# Shaping a minibinder for the guanylate kinase-like domain of MPP3

The target is the guanylate kinase-like domain of human MAGUK p55 subfamily member 3 (MPP3).

Target sequence: PRLVVLIGSLGARLHELKQKVVAENPQHFGVAVPHTTRPRKSHEKEGVEYHFVSKQAFEADLHHNKFLEHGEYKENLYGTSLEAIQAVMAKNKVCLVDVEPEALKQLRTSEFKPYIIFVKPAIQEKRKTPPMSPACEDTAAPFDEQQQEMAASAAFIDRHYGHLVDAVLVKEDLQGAYSQLKVVLE

Starting minibinder, 83 residues: SDDDDDDLDDYARMKAAKRVARMIMIKLRELGVSEEDLKRYRRKLESIGEAAEEAVEELKKKYSSAPAVQRLLKIYEKIFNGQ

Modelled complex:
């Protein structure tokens, strides 16, 4: 595939997985550089972390339907453009992008031919039973609450979007998820 | 690499917060919240700014007896505040 699309349930940490894949294999994988209206920080470079643009330019692109996804965070705009995805593919690299499941319809075309991977956190084997040690109960309670919502999130995506998914990846840790991803893509 | 929770940049943080907001909307719909109110809450929570803070406080008060909503609001706030 020329485009690999990651969707994830709560707790999947898609950004970290994406960054690891590209860092380990930059000759074959690339990420679509997003756009932002946030001022560039001194350690950032144009076209690396973001394309830094004015609000007016961002809104013009938005009006012309240039963004696959976009949103606002602390009064700044952010978005992933279709052109940025195409630019990675044009370099003969596999573009790796994470999106919300609602965006899948826009990508499921003959132009993009996405390979869609649903990433789930591996939460059930460590958190479903009470710990054997009583000393862990206070620490485990917040994790048990989060794990309920993580499981519900995964179930929702399975139910409503599972028919669109080409492969499922269960993430126990970042290294394991990366290894599974490599197997799926080979 | 060795970070406690995650090492998200602003865009990744925005997307994580929107994912939690979606789950909040699902739970509110299950509680019978009208589609008009759901659209309003979704718009506010997905803005990830001052309107979102107001919506979180409103939802904490209005749905104080809904544990799933309260858990999701805690997760949302942690992401919003950078932790």
């Amino acid at each position: 595939p020329r485009l690999v699309v990651l969707i994830g349930s709560l707790g999947a940490r898609l950004h970290e997985l994406k960054q690891k894949v590209v860092a380990e294999n930059p000759q074959h994988f690339g990420v679509a550089v997003p756009h932002t209206t946030r001022p560039r920080k001194s350690h950032e470079k144009e076209g690396v972390e973001y394309h830094f643009v004015s609000k007016q330019a961002f809104e013009a692109d938005l009006h012309h339907n240039k963004f696959l996804e976009h949103g606002e965070y602390k009064e700044n705009l952010y978005g992933t453009s279709l052109e940025a995805i195409q630019a990675v593919m044009a370099k003969n690299k596999v573009c790796l992008v994470d999106v919300e499941p609602e965006a899948l319809k826009q990508l499921r075309t003959s132009e993009f031919k996405p390979y869609i991977i649903f990433v789930k956190p591996a939460i059930q084997e460590k958190r479903k039973t009470p710990p054997m040690s009583p000393a862990c109960e206070d620490t485990a309670a917040p994790f048990d609450e989060q794990q309920q919502e993580m499981a519900a999130s995964a179930a929702f995506i399975d139910r409503h979007y599972g028919h669109l998914v080409d492969a499922v990846l269960v993430k126990e840790d970042l290294q394991g998820a990366y290894s599974q991803l490599k197997v799926v893509l080979e | 690499s060795d970070d406690d929770d995650d090492d998200l940049d602003d865009y990744a943080r925005m997307k994580a917060a929107k994912r939690v907001a979606r789950m909040i909307m699902i739970k509110l719909r299950e509680l019978g919240v009208s589609e008009e109110d759901l659209k309003r809450y979704r718009r506010k929570l997905e803005s990830i700014g001052e309107a979102a803070e107001e919506a979180v406080e409103e939802l904490k008060k209005k749905y104080s007896s809904a544990p799933a909503v309260q858990r999701l609001l805690k997760i949302y706030e942690k992401i919003f505040n950078g932790q």

The target's site has an aromatic region (Tyr50, Tyr73, Tyr78) bordered by Arg38, an acidic stretch (Asp98, Glu100, Glu102), and a helix bearing Ala152, Ser153 and Phe156. The binder lays its first helix across all three. All structures and effects on binding described here are computed estimates, not experimental measurements.

## Round 1: Arg13→Trp + Ile48→Glu

Arg13→Trp + Ile48→Glu ranks lower than the starting design, which remains the current lead. Both original residues rest against the target's Tyr73. In helix 1, Trp13 finds no lasting partner, while the loop residue Glu48 keeps the contact and hydrogen-bonds to Tyr73. The lost packing or the new charge could be responsible.

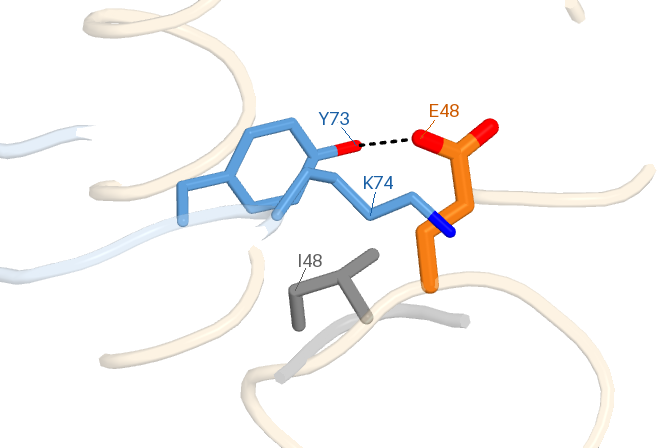
Ile48→Glu beside the target's Tyr73 and Lys74, with the old binder laid onto the new pose, the old side chain gray, the new one orange and target residues blue. These views use one predicted model apiece and draw its polar contacts as dashes; a bond that most other predictions lack is treated as absent in the text.

## Round 2: Asp5→Glu

Asp5→Glu is predicted to be neutral and is not kept. In the binder's acidic N-terminal tail, Asp5 has no stable contact. The longer glutamate merely approaches the target's Glu16, a like charge that offers no attraction.

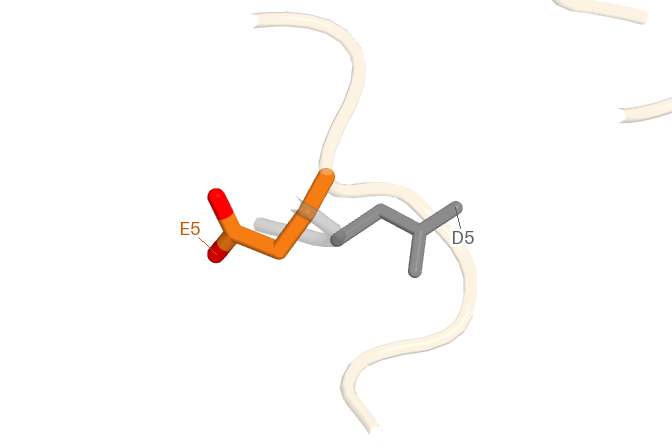
Asp5→Glu, with no target residue close enough to be drawn.

## Round 3: Asp9→Pro + Met14→Ile

With Asp9→Pro + Met14→Ile, predicted binding is slightly stronger, and this becomes the current lead. Just before helix 1, Pro9 settles against the target's His15, which aspartate only grazed. Ile14 retains methionine's contacts with the target strand from Gly71 to Tyr73 and adds Tyr78. Its branched shape may suit this aromatic corner, though either mutation could supply the gain.

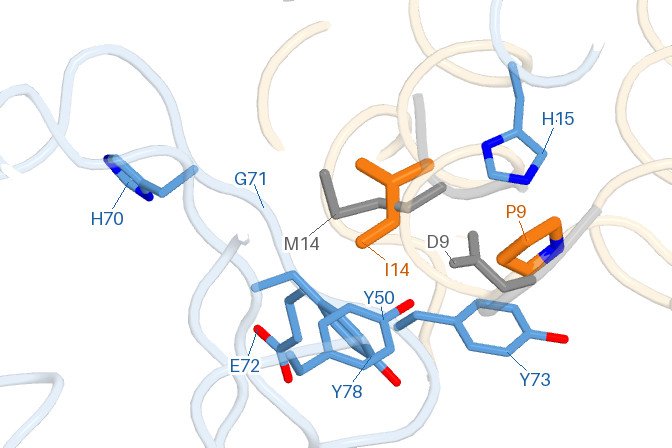
Met14→Ile and Asp9→Pro with the target's His15, Tyr50, Tyr73 and Tyr78.

## Round 4: Asp10→Trp + Arg22→Thr

The pair Asp10→Trp + Arg22→Thr is predicted to be deleterious. Trp10 lies against the target's Arg38, Tyr73 and Tyr78, but lacks aspartate's salt bridge to Arg38 and hydrogen bond to Tyr78. Farther along helix 1, Thr22 gives up arginine's salt bridges to the target's Glu100 and Glu102. Both mutations remove complementary charges, a likely cause of the decline.

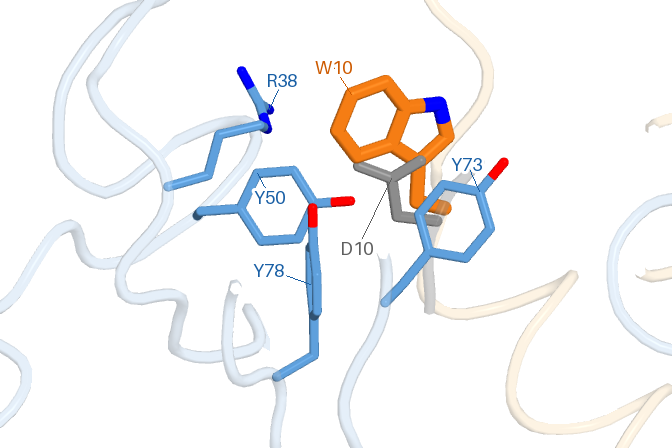
Asp10→Trp among the target's Arg38, Tyr50, Tyr73 and Tyr78.

## Round 5: Ile48→Met

Ile48→Met ranks higher and is carried forward. Either residue in this binder loop touches the target's Tyr73 and shares a backbone hydrogen bond with its Lys74. The binder's Phe80 now also meets that lysine, but the unchanged contacts at position 48 do not explain the gain.

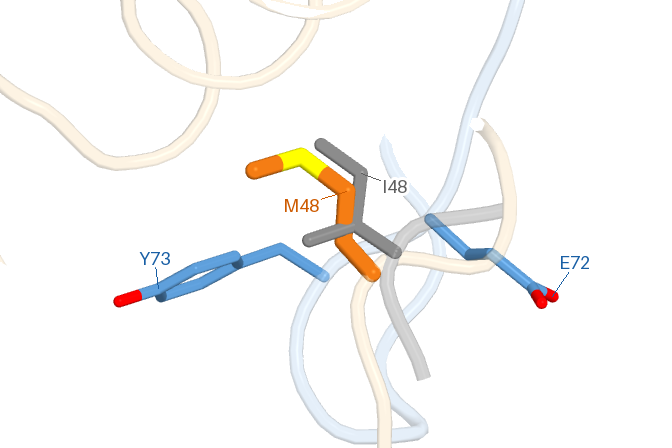
Ile48→Met beside the target's Glu72 and Tyr73.

## Round 6: Met48→Gly

Met48→Gly leaves the ranking about the same, so methionine stays. Glycine scarcely reaches the target's Tyr73, and the backbone bond to the target's Lys74 passes to the binder's Ser47. The loop apparently adjusts, which suggests that methionine's side chain is dispensable.

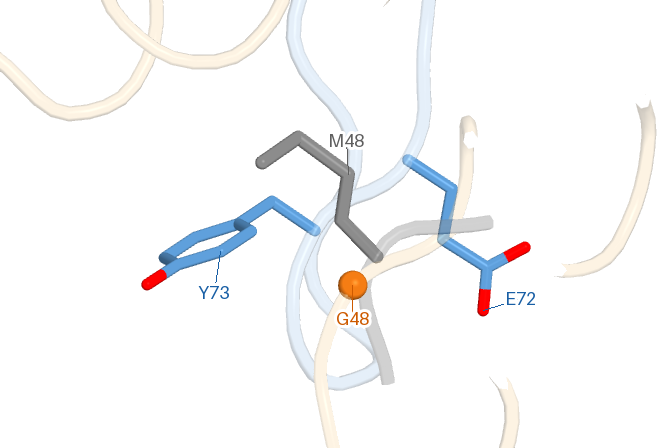
Met48→Gly beside the target's Glu72 and Tyr73.

## Round 7: Met23→Phe

Predicted binding is weaker with Met23→Phe. This helix 1 position still touches the target's Ala152 and Ser153, and the ring adds Phe156. Elsewhere, the binder's Tyr11 loses the target's Tyr50, and the binder's Lys15 loses a salt bridge to the target's Glu69. A rigid ring may shift the helix where flexible methionine can adapt.

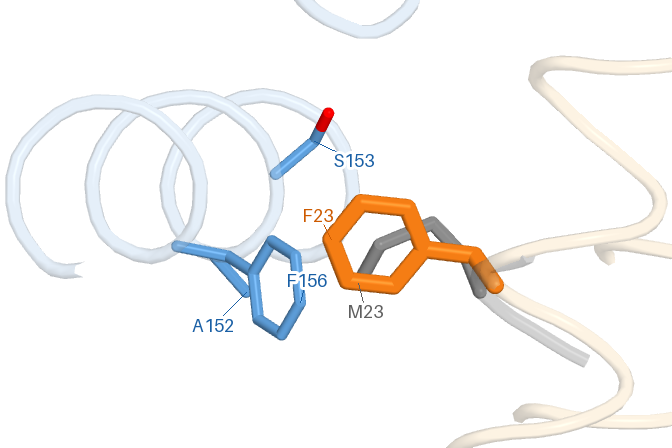
Met23→Phe with the target's Ala152, Ser153 and Phe156.

## Round 8: Ile26→Val + Lys44→Arg

Ile26→Val + Lys44→Arg is predicted to be slightly beneficial, and both mutations enter the current lead. Val26 preserves the helix 1 contact with the target's Phe156, which the binder's Met23 now also reaches. Position 44, in helix 2, has no steady partner before or after. The smaller valine may let the helix settle, but its contribution is not isolated.

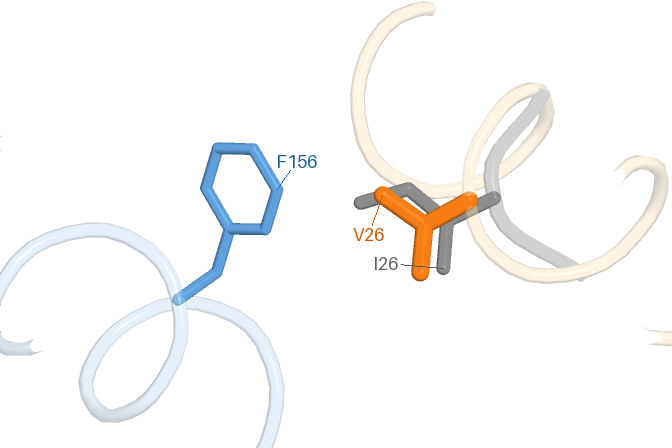
Ile26→Val next to the target's Phe156.

## Round 9: Asp4→Leu + Arg13→Phe

Asp4→Leu + Arg13→Phe ranks about level with the current lead and is set aside. In the tail, Asp4 only brushes the target's His43, whereas Leu4 lies against its Glu16, Gln19 and Lys20. Phe13 largely loses arginine's contact with the target's Tyr73. The effects may cancel, or both may be small.

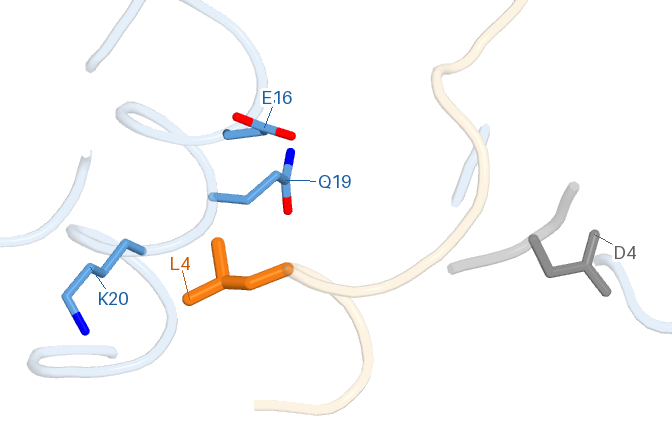
Asp4→Leu near the target's Glu16, Gln19 and Lys20, with the old binder laid onto the new pose.

## Round 10: Pro9→Tyr

Pro9→Tyr makes little difference to predicted binding, and proline stays. Tyrosine maintains contact with the target's His15, reaches Tyr50 and hydrogen-bonds to the Glu49 backbone. Meanwhile the binder's Asp10 and Ala12 lose their packing against the target's Tyr73 and His15, respectively, perhaps offsetting those additions.

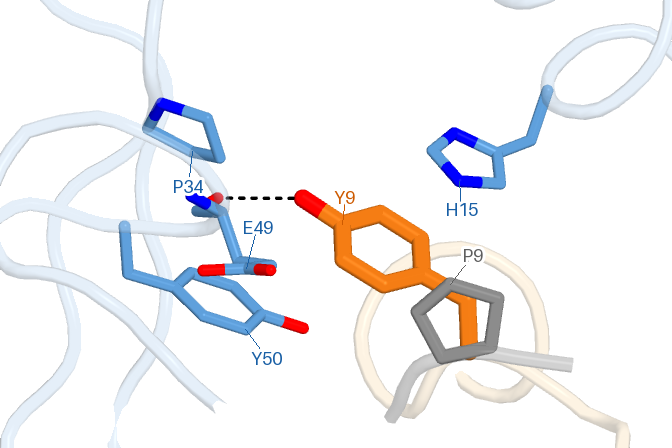
Pro9→Tyr with the target's His15, Pro34, Glu49 and Tyr50.

## Round 11: Ile14→Arg + Ile75→Gln

The design with Ile14→Arg + Ile75→Gln ranks lower. Arg14 gains a hydrogen bond to the backbone of the target's Glu72 but no longer touches Tyr78. In helix 4, Gln75 keeps the target's Leu10 and loses Gln146. Polar side chains may fill these spaces less well than isoleucine, though neither mutation is tested alone.

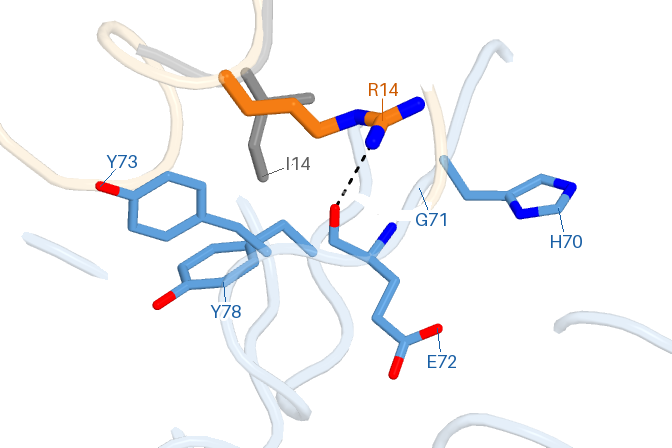
Ile14→Arg with the target's His70 to Tyr73 and Tyr78.

## Round 12: Ala12→Tyr + Arg13→Val

Ala12→Tyr + Arg13→Val is predicted to be neutral and is not adopted. Like alanine, Tyr12 meets the target's His15, and it adds hydrogen bonds to the target's Lys18 and Asp98. Val13 preserves the contact with the target's Tyr73. The new bonds may only repay the cost of removing water from these polar groups.

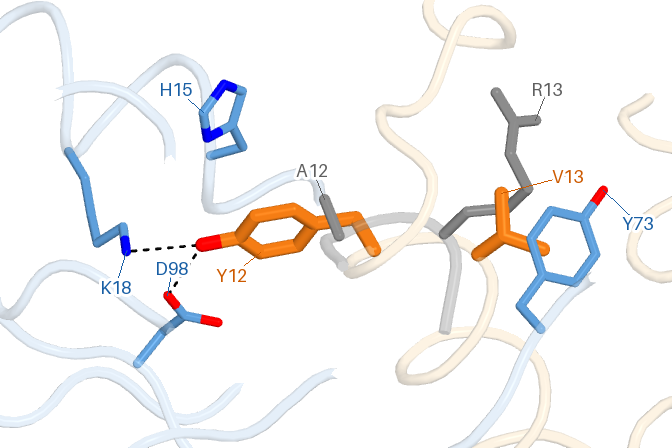
Ala12→Tyr and Arg13→Val with the target's His15, Lys18, Tyr73 and Asp98.

## Round 13: Met23→Phe + Ser47→Asp

For Met23→Phe + Ser47→Asp, predicted binding is far weaker. Phe23 keeps the target's Ala152 and Ser153 but misses Phe156. At the end of helix 2, Asp47 places a negative charge near the target's Glu72, which serine only skimmed. Repulsion plausibly compounds the phenylalanine penalty seen on an earlier lead in round 7.

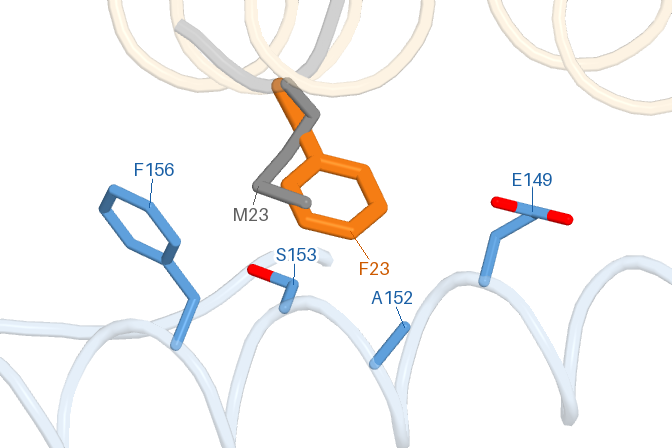
Met23→Phe with the target's Glu149, Ala152, Ser153 and Phe156.

## Round 14: Tyr11→Ile + Arg19→His

Together, Tyr11→Ile + Arg19→His are predicted to be deleterious. Ile11 still sits among the target's Pro34, Tyr50 and Tyr78 but, lacking a hydroxyl, loses the hydrogen bonds to Thr80 and the Glu69 backbone. His19 trades arginine's salt bridge with the target's Glu100 for contacts with Leu10, Ser153 and Ile157. Either polar loss from helix 1 could account for the result.

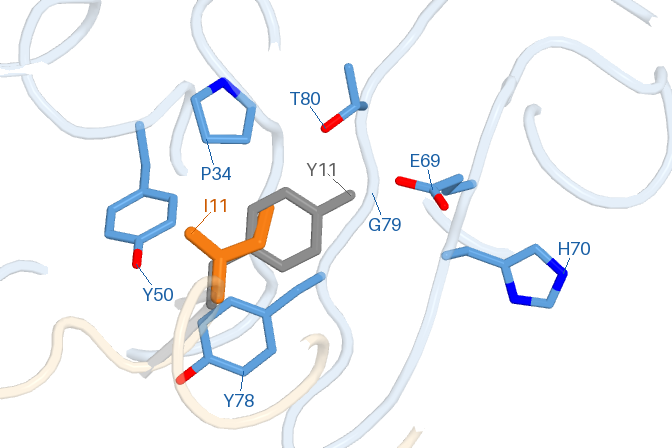
Tyr11→Ile among the target's Pro34, Tyr50, Glu69, Tyr78 and Thr80.

## Round 15: Pro9→Thr + Ser47→Thr

Pro9→Thr + Ser47→Thr ranks about the same, leaving the current lead in place. Thr9 takes over proline's contact with the target's His15, and Thr47, like serine, remains at the fringe of the target's Glu72 and Tyr73. Both positions appear to tolerate a small, uncharged substitute.

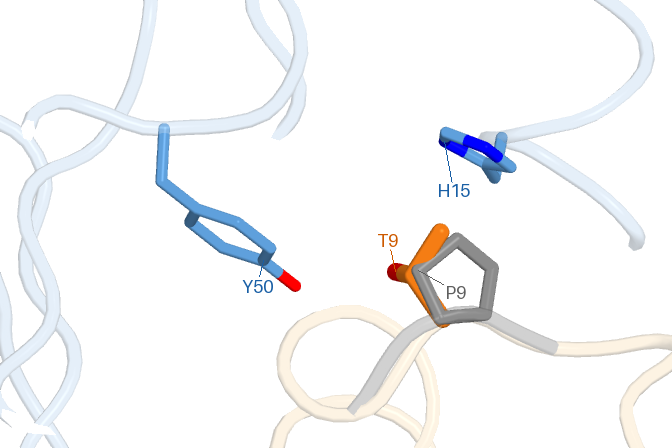
Pro9→Thr near the target's His15 and Tyr50.

## Round 16: Pro9→Asp + Ile14→Leu

Pro9→Asp + Ile14→Leu weakens predicted binding. Asp9 exchanges contact with the target's His15 for a hydrogen bond to Tyr50. Leu14 follows the target strand but, like methionine and arginine, misses Tyr78. That pattern suggests a preference for isoleucine's shape, although the returning aspartate may share the blame.

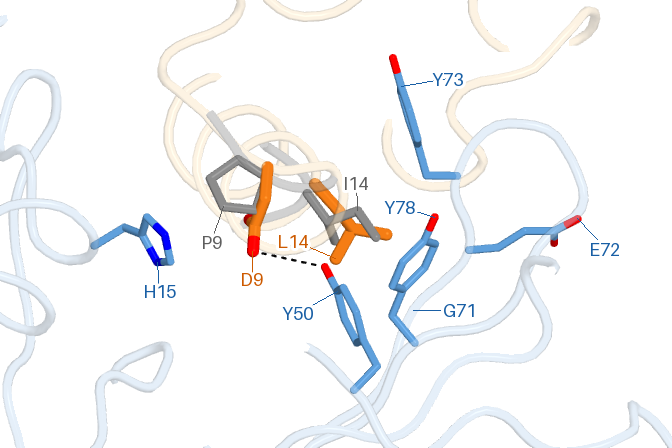
Ile14→Leu and Pro9→Asp with the target's His15, Tyr50, Tyr73 and Tyr78.

## The final design

The best design comes from round 8 and carries Asp9→Pro + Met14→Ile + Ile26→Val + Lys44→Arg + Ile48→Met. It ranks far higher than the start, and its interface is predicted with confidence.

Final sequence: SDDDDDDLPDYARIKAAKRVARMIMVKLRELGVSEEDLKRYRRRLESMGEAAEEAVEELKKKYSSAPAVQRLLKIYEKIFNGQ

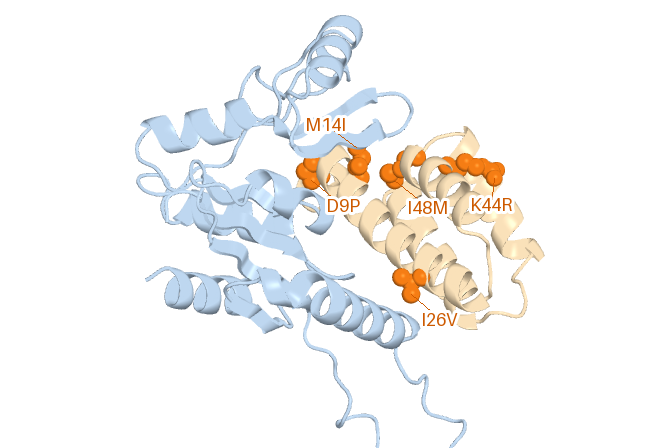
The final complex, with the target pale blue, the binder pale orange and side chains that differ from the start as orange spheres.

## What this target wants from a binder

The predictions favor a first helix whose chemistry follows the surface beneath it. At the aromatic region, they favor the binder's Asp10 opposite the target's Arg38, Tyr11 for both packing and hydrogen bonds, and Ile14 against the target's Tyr78. The binder's basic Lys15, Arg19 and Arg22 complement the target's Glu69, Asp98, Glu100 and Glu102. Flexible Met23 and compact Val26 then cover the target's Phe156. Support comes from the binder's Met48 loop beside the target's Tyr73, and from Arg71 and Ile75 in binder helix 4. Many of these preferences are inferred from contacts or paired mutations.

The predictions disfavor phenylalanine at binder position 23, especially combined with an acid at 47, and designs that surrender helix 1's salt bridges or Tyr11's hydrogen bonds. Extra contacts from the binder's tail, or from tyrosine at 9 or 12, bring no evident gain in predicted binding.